# Designing an antibody Fv against a Corynebacterium IrrE-like protein

The target was the IrrE N-terminal-like domain-containing protein from Corynebacterium aquilae.

Target sequence: MAYSAGIRIIWHNGHARGYYDNERRVISLRNGMSDREARSTLAHELGHALHGDTPTPDPVLHARQERRANEFAARLLIDPAELAVAEAAYGADTFTLARELDVSPHLIDTFRATVRTR

Starting Fv, numbered sequentially along each chain: VH: QVQLVQSGAEVKKPGASVKVSCKASGYSFTALAIHWVRQAPGQGLEWMGWIVTYLGNTNYTQMFQGRVTMTRDTSISTAYMEVSRLRSDDTAVYYCARLDLLSLSGSGMDVWGKGTTVTVSS VL: QSALTQPPSASGSPGQSVTISCTGTSSDVGDLNYLSWYQQHPGKAPKLMIYEVSKRPSGVPDRFSGSKSGNTASLTVSGLQAEDEADYYCSSGPILSDVVFGGGTKLTVL

In silico complex, binder last:
């Protein structure tokens, strides 16, 4: 049996921030993103990889795949205790919290919506 | 302070099982994965497998397929590794180590437990 | 099956530099940037010294450096100090793959 090949990261130019190719087991990230944006995008694409997601023309299934990948990324990158401390110190502003926790702002919103913390 | 605290030393007979715990503190336990690595006396490091702590999915080295089980309890930030049907050559120090997604492509294990000595004596 | 080959030992005098090699295949080393180095003192857990071929975690002195040429990765320890005497392991693997360790190199400071 061959070793697990894992997931390789490549970089691309173009519009999309990132994608996961399940056949090749490759995550591709767009060049020129900030470290925060790239890390958040990588976490999202890992969500697809761990679920074995493939492209679908069904908009309902696509939305479920994207939601699940965002929920994974938010849970991977956001510690509930650190978020609570940051909220107490800096308030509830999504952009401020994203900066303090070093994640893309949409992951703050995703985290709050999915776990209903506090 | 980020740390991994492992359970204490174990002495077992051949054919038994051992379950080692690894409790995380100081970081989000769901931040990617815990690896398990063992080291027999006087020998090198041997990777056993990993568990993705949020989802619970695992990957084991082929040598341990069917003998190892890795689990976790996210409510107490603890990972577990169990080896069954122990043999004398399973005598080793067993380490847990964190894989953190702090770098964009990092696969380095940046925080290690102190190790759990398992002795299998006939 | 892939393996990472390290010399079993290396040595140097205080203040000198030593380089430890880690040779594998193109799939483990040459075409990958997921290579790490660990330092292990006797009776202690390994400590991550280098990741992603050449990057240092916070708190690792810059006298530890990593590089790669072809299918060989190298750890260079400059300005050797007595506390650098330890075992050193390379490892390879992309995110969420099987992980391969080298056999280890015992570094002696003379």
């Amino acid at each position: 049996m061959a070793y697990s090949a894992g997931i390789r990261i490549i970089w691309h130019n173009g519009h999309a921030r990132g994608y996961y190719d399940n056949e090749r087991r490759v995550i591709s990230l767009r060049n020129g993103m900030s470290d925060r944006e790239a890390r958040s995008t990588l976490a999202h694409e890992l969500g697809h990889a761990l679920h074995g997601d493939t492209p679908t023309p069904d908009p309902v299934l696509h939305a479920r795949q994207e939601r699940r990948a965002n929920e994974f990324a938010a849970r991977l990158l956001i510690d509930p205790a650190e978020l609570a401390v940051a909220e107490a110190a800096y308030g509830a502003d999504t952009f401020t919290l994203a900066r303090e926790l070093d994640v893309s702002p949409h992951l703050i919103d995703t985290f709050r919506a999915t776990v209903r913390t506090r | 302070q980020v740390q991994l605290v492992q359970s204490g030393a174990e002495v077992k007979k051949p054919g038994a099982s051992v379950k080692v715990s690894c409790k995380a503190s100081g970081y989000s336990f769901t931040a990617l994965a815990i690896h398990w690595v063992r080291q027999a006396p006087g020998q090198g490091l041997e990777w056993m497998g990993w568990i993705v702590t949020y989802l619970g999915n695992t990957n084991y080295t082929q040598m341990f397929q069917g003998r190892v089980t890795m689990t976790r309890d996210t409510s107490i930030s603890t990972a577990y590794m169990e080896v069954s049907r122990l043999r004398s050559d399973d005598t080793a120090v067993y380490y847990c180590a964190r894989l953190d997604l702090l770098s964009l492509s990092g696969s380095g294990m940046d925080v290690w437990g102190k190790g759990t000595t398992v002795t299998v004596s006939s | 099956q892939s393996a990472l080959t390290q010399p079993p030992s290396a040595s140097g005098s205080p203040g000198q530099s030593v380089t430890i090699s880690c040779t594998g295949t193109s799939s483990d080393v040459g075409d990958l940037n997921y290579l790490s180095w660990y330092q292990q003192h006797p009776g202690k857990a390994p400590k991550l010294m280098i990741y992603e071929v050449s990057k240092r975690p916070s708190g690792v002195p810059d006298r530890f450096s990593g590089s790669k040429s072809g299918n060989t990765a190298s750890l260079t320890v400059s300005g050797l100090q007595a506390e650098d005497e330890a075992d050193y392991y390379c490892s390879s693997g992309p995110i969420l793959s099987d992980v391969v360790f080298g056999g280890g190199t015992k570094l002696t400071v003379l």

Every structure and outcome here is a computed prediction, untested by experiment.

## CDR-H2 at L50 and F72

The first mutant, H:Y54Q, beat the starting design on predicted affinity. (H: and L: mark the binder's heavy and light chains; unprefixed residues are the target's.) The tyrosine had packed against F72 and R75. Glutamine kept that packing and added a hydrogen bond to the F72 backbone, so a slim, flexible amide probably suited this spot better than a ring. Elsewhere, H:L102 reached L77 and L:L96 reached I7. This mutant became the parent, the best design so far and the base for further substitutions.

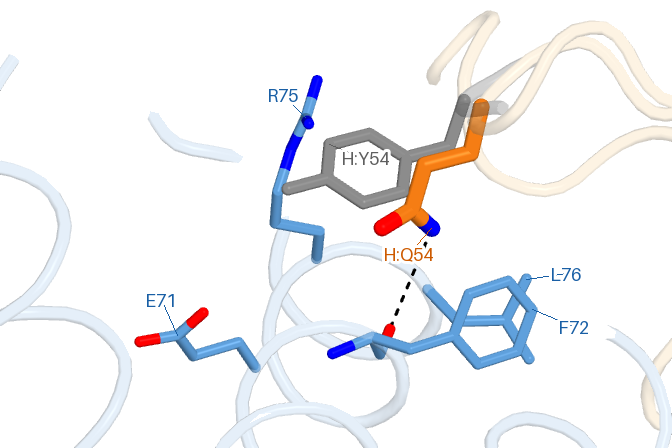
H:Y54Q beside E71, F72, R75 and L76, with the old side chain in gray, the new one in orange and target residues in blue. Here and below, any dashes link polar atoms that lie close in one sampled model; the text counts only contacts that most of the models share.

With H:N57G, the predicted binding verdict was much worse. The asparagine had hydrogen-bonded to the L50 backbone, and the mutant could not be placed on the target with confidence. Besides removing that bond, glycine frees the backbone, which may have loosened CDR-H2.

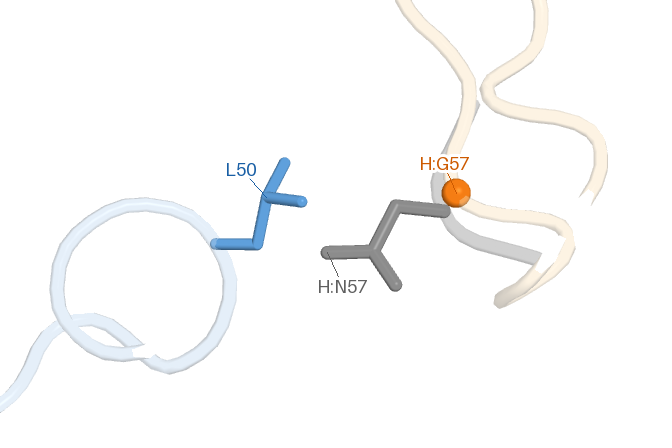
H:N57G next to L50.

## The light chain at I7 to I9, and the heavy loops

The outcome of L:G30E + L:I95L was an improvement in predicted binding. Where glycine had made no steady contact, L:E30 brushed R8, a suitable partner for an acid. L:L95 kept its backbone hydrogen bond with I7 but gave up packing on I9. Meanwhile H:W50 packed against Y3, H:N57 hydrogen-bonded to it, and H:L104 reached R39. Neither substitution could be credited alone, and both entered the parent.

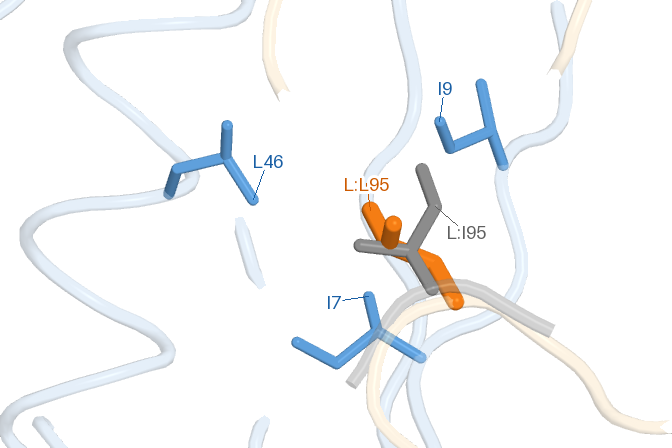
L:I95L among I7, I9 and L46.

H:V52F + H:L104A + L:E30Y was predicted to bind far worse, with no reliable pose. H:V52 had sat against L50, where phenylalanine may have been too bulky. H:L104 had covered A38, R39 and L42, a span too wide for alanine, and tyrosine removed the charge near R8. Any of these could have done the damage.

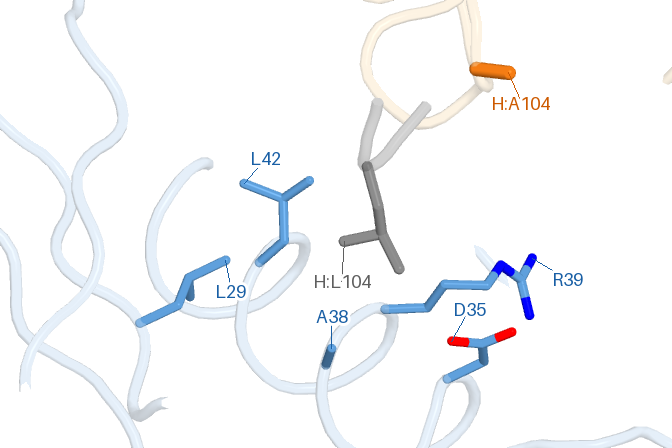
H:L104A laid onto the parent's pose, with L29, D35, A38, R39 and L42.

## H:55 and the hydrophobic surface around it

Against the parent, H:L55T lost on predicted affinity. Leucine had bridged L50 and F72, whereas the shorter, more polar threonine reached only F72. H:N57 picked up packing on L50, but H:L104 let go of R39. The site seemed to favor a hydrophobic side chain shaped to meet both L50 and F72.

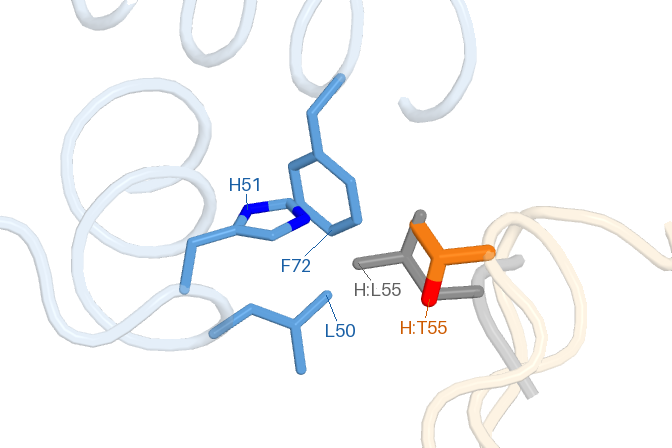
H:L55T beside L50, H51 and F72.

For H:L55Y + H:N59Q + H:L101M, the computed verdict was a large drop in binding. Tyrosine, like threonine, kept F72 and lost L50, so extra size did not preserve the bridge. H:Q59 left Y3 and only grazed S4, while H:M101 traded packing on L76 for glancing contact with L42, L46 and L76. H:L102 gained R39, but H:W50 came off Y3, and the hydrogen bonds from H:Q54 to F72 and H:N57 to Y3 disappeared. The blame could not be divided.

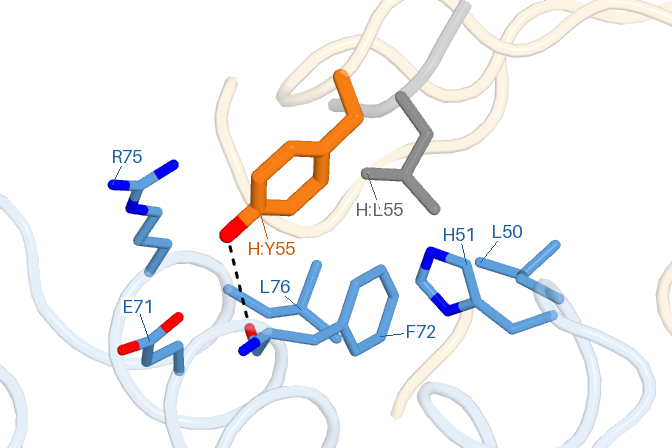
H:L55Y with L50, H51, E71, F72, R75 and L76.

## CDR-H3 and CDR-H1 near L76

H:L102I improved predicted engagement of the target. The contacts did not readily explain this: leucine had packed on L76 and L77, and isoleucine touched nothing steadily, although H:L104 gained W11. Isoleucine branches closer to the backbone and may have altered the shape of CDR-H3. The substitution was carried forward.

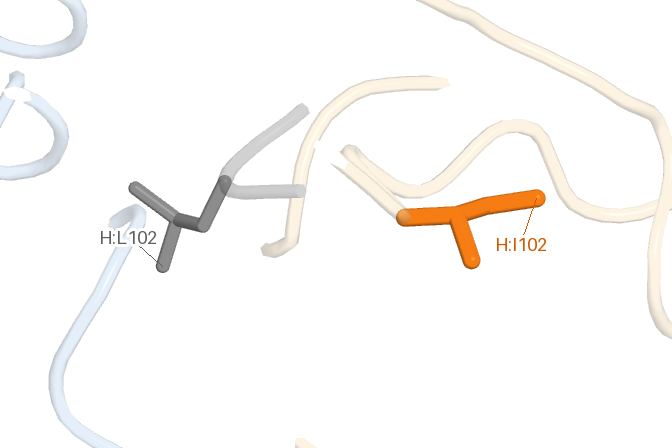
H:L102I with the old binder laid onto the new pose, and no target residue close enough to draw.

The H:A31R mutant was predicted to bind no differently from its parent. Alanine had only skimmed L76, and arginine packed against it, presumably using its hydrocarbon stem. The added contact brought no clear benefit, so the parent kept alanine.

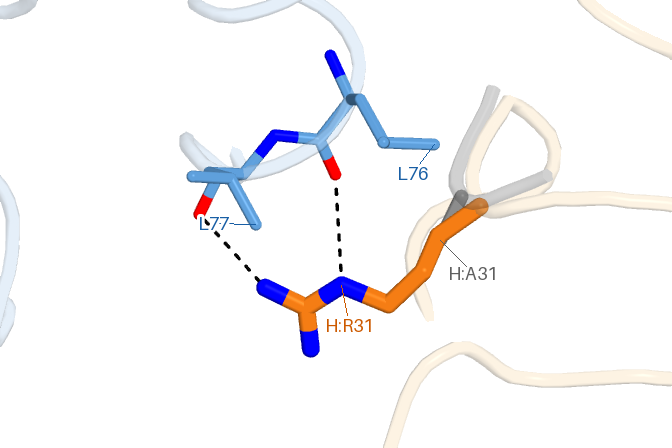
H:A31R next to L76 and L77.

## Back to CDR-H2 and L50

H:N57S tied with the parent on predicted affinity. Serine lost the hydrogen bond to the L50 backbone and made no steady contact, while H:L32 gained L46 and H:L104 lost W11. The bond therefore looked dispensable, and the earlier trouble with glycine more likely came from backbone flexibility. The parent stayed as it was.

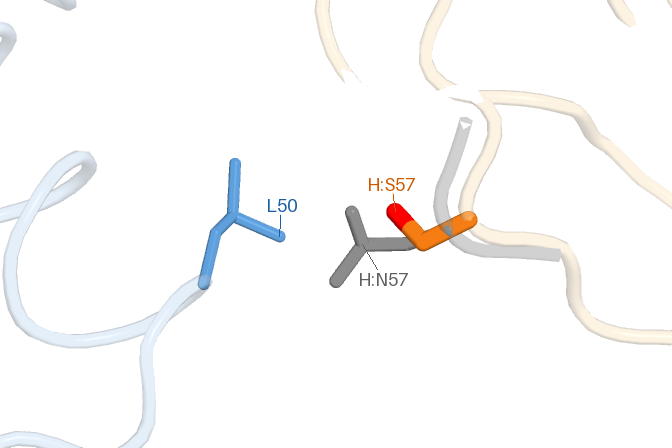
H:N57S near L50.

The predicted verdict on H:V52G was sharply worsened binding. Valine had packed against L50, and without it no confident pose emerged. Glycine probably both left a gap and slackened the loop. Together with the earlier mutant carrying phenylalanine here, this suggested a snug site for a compact hydrophobic residue.

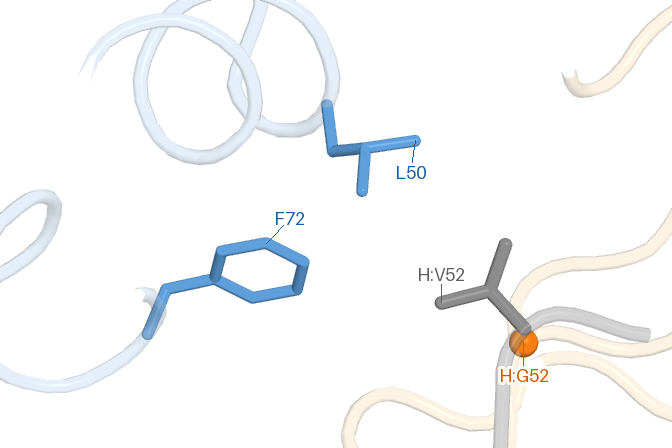
H:V52G laid onto the parent's pose, with L50 and F72.

## CDR-H3 along the helix from D35 to L46

The outcome of H:A31D + H:L104K was a heavy loss in predicted binding. Aspartate gave up the light touch on L76. Leucine had packed on W11, A38 and R39, but lysine found no steady partner, plausibly because its positive charge was unwelcome on a hydrophobic patch beside an arginine. The pose shifted, H:T30 lost its hydrogen bond to the R75 backbone, and L:L95 left L46. Either new charge could have contributed.

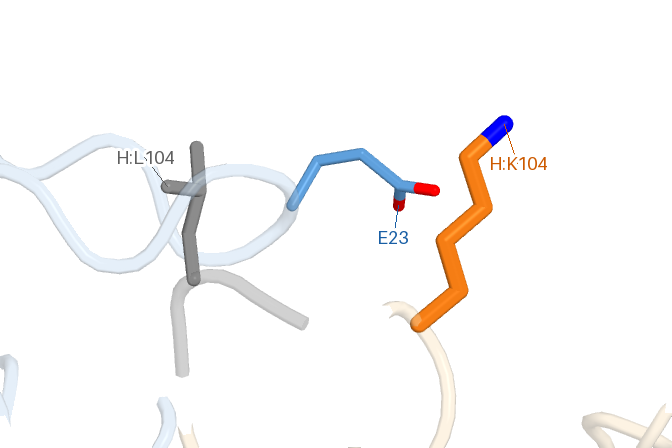
H:L104K with the old binder laid onto the new pose, and E23 of the target.

H:L55F + H:L104Y + L:D98L was modelled as a far weaker binder and could not be positioned reliably. Rings replaced the leucines that had fitted against L50, H51 and F72 and against W11, A38 and R39, perhaps crowding those sites. L:D98 had packed on S4 and shared a backbone hydrogen bond with it. Leucine could in principle keep that bond, but the individual effects were inseparable.

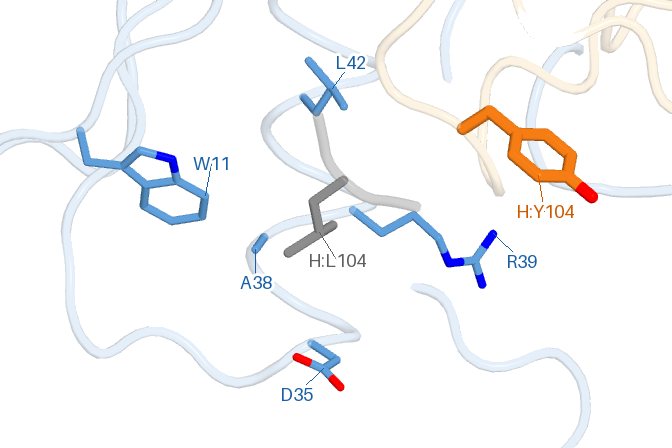
H:L104Y laid onto the parent's pose, with W11, D35, A38, R39 and L42.

H:L101R + L:L95F fell far behind the parent on predicted affinity. H:L101 had packed on L42 and L46, whereas arginine formed a salt bridge with E82. L:F95 still touched L46 but lost the backbone hydrogen bond with I7. L:D98 likewise lost its bond with S4, H:S28 left D79, and H:L104 left W11. The new charge pair apparently could not repay the lost packing and backbone bonds.

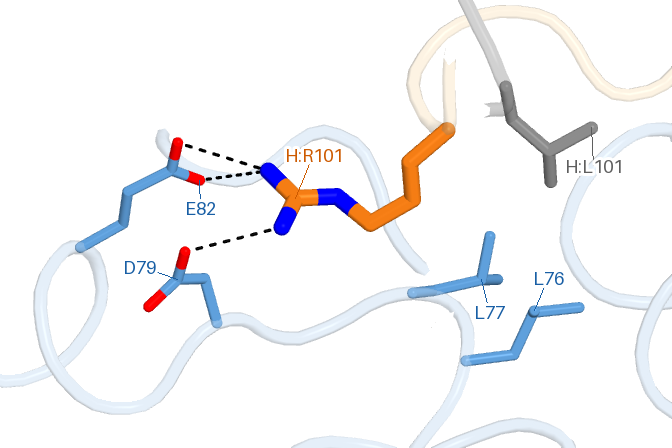
H:L101R with the old binder laid onto the new pose, and L76, L77, D79 and E82.

## CDR-H1 and its partners in other loops

For H:L32A + L:L96F, the predicted verdict was weaker binding. Alanine lost the packing on L76, while phenylalanine extended its position's reach from L50 to I7 and L46 as well. H:I102 gained L77, but H:S28 came off D79 and H:L101 off L42. The ring's wider footprint did not bring a net gain, though either substitution could have caused the decline.

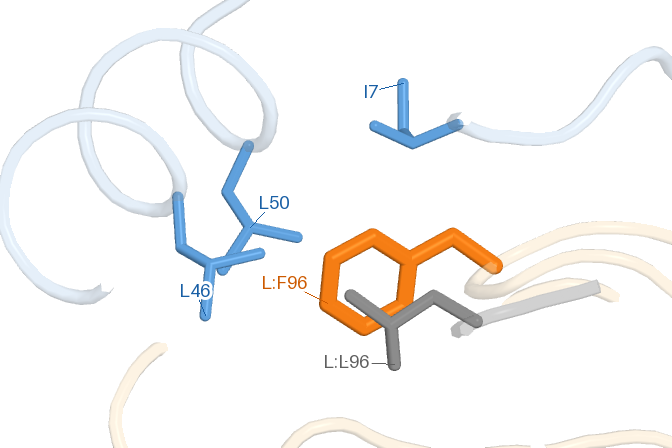
L:L96F among I7, L46 and L50.

H:T30L + H:A31R + H:L32Y brought an improvement in predicted binding. Locally, the changes looked unpromising. H:L30 gave up the hydrogen bond to the R75 backbone and only grazed R75 and L76, H:R31 sat near the like-charged R39, and H:Y32 made no steady contact where leucine had packed on L76. H:S28 also left D79, H:L101 left L42, and L:L95 left L46.

The gain appeared in CDR-H3, where H:I102 now packed against R39, L42 and A43. The altered CDR-H1 may have helped seat that loop on the helix. H:A31R alone had been neutral, so it was unlikely to be the whole explanation. All three substitutions entered the parent.

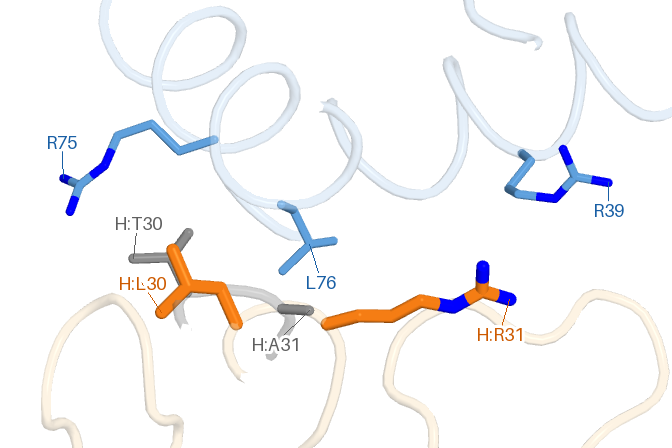
H:T30L and H:A31R with R39, R75 and L76.

## The target's N-terminal segment

H:N57L + L:D98R was predicted to bind about as well as the parent. Leucine exchanged the hydrogen bond to L50 for packing on Y3 and L50, and H:W50 gained Y3. Arginine only brushed S4, losing the aspartate's packing on Y3 and backbone bond with S4. L:L96 also lost its hydrogen bond to S4, and H:Q65 left M1. Gains and losses may have cancelled, and the pair was not kept.

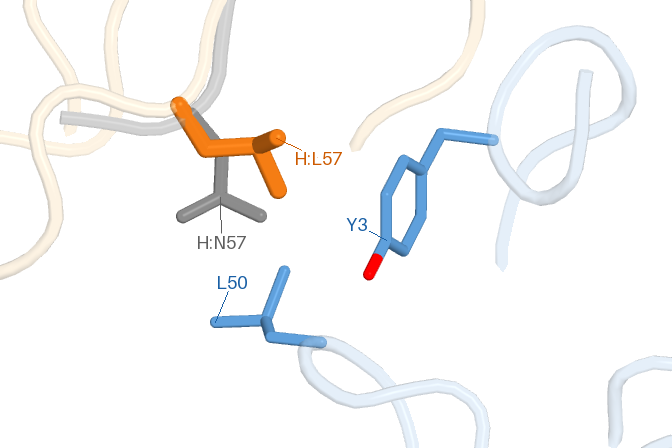
H:N57L beside Y3 and L50.

L:Y34T drew level with the parent on predicted affinity. Tyrosine had packed on R8, and threonine made no steady contact. L:P94 also came off R8, and H:Q65 off M1. This packing seemed to add little, perhaps because the parent also held R8 through salt bridges from L:D28 and L:D31. The parent kept tyrosine.

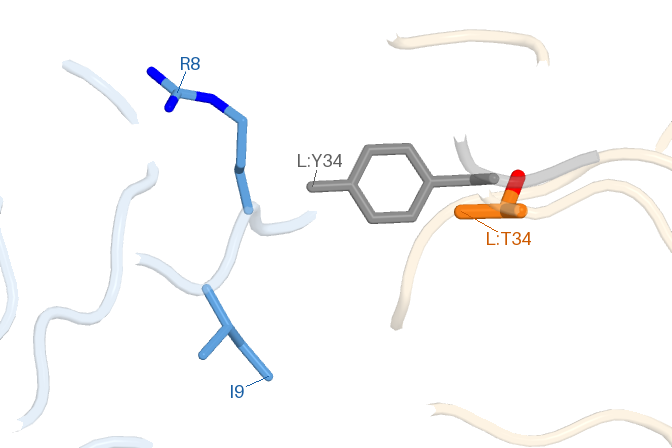
L:Y34T near R8 and I9.

## What this target wants from a binder

The best design carried H:T30L + H:A31R + H:L32Y + H:Y54Q + H:L102I + L:G30E + L:I95L. It was predicted to bind far better than the starting Fv, with a confidently modelled interface.

Final sequence: VH: QVQLVQSGAEVKKPGASVKVSCKASGYSFLRYAIHWVRQAPGQGLEWMGWIVTQLGNTNYTQMFQGRVTMTRDTSISTAYMEVSRLRSDDTAVYYCARLDLISLSGSGMDVWGKGTTVTVSS VL: QSALTQPPSASGSPGQSVTISCTGTSSDVEDLNYLSWYQQHPGKAPKLMIYEVSKRPSGVPDRFSGSKSGNTASLTVSGLQAEDEADYYCSSGPLLSDVVFGGGTKLTVL

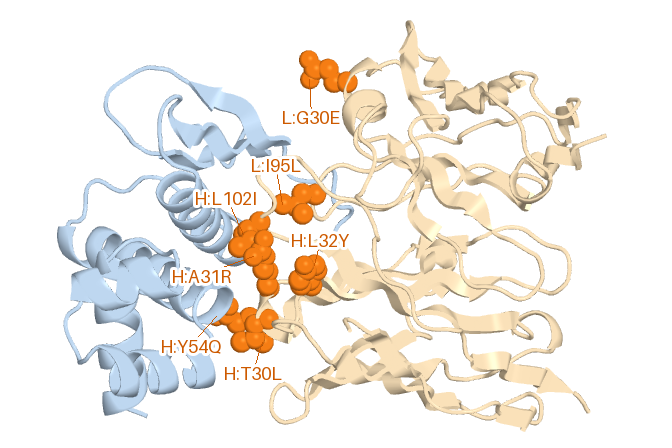
The final complex, with the target in pale blue, the binder in pale orange and side chains that differ from the start as orange spheres.

The predictions favored branched aliphatic side chains against the target's helices. In CDR-H2, that meant valine at H:52 on L50 and leucine at H:55 across L50, H51 and F72, with glutamine at H:54 bonding to the F72 backbone. In CDR-H3, H:L101 met L46, H:I102 covered R39, L42, A43, L76 and L77, and H:L104 lay on D35, A38 and R39.

The light chain held the N-terminal segment through backbone hydrogen bonds, from L:L95 to I7 and from L:L96 and L:D98 to S4, with acidic CDR-L1 residues around R8. H:57 tolerated serine and L:34 threonine, while CDR-H1 seemed to matter more for its effect on CDR-H3 than for its own contacts.

The predictions disfavored glycine at H:52 or H:57 and threonine at H:55. Mutants with rings at H:52, H:55 or H:104, or positive charges at H:101 or H:104, also fared badly, although those substitutions were only tried in combinations. Overall, the models favored close-fitting hydrophobic side chains on loops that kept their shape.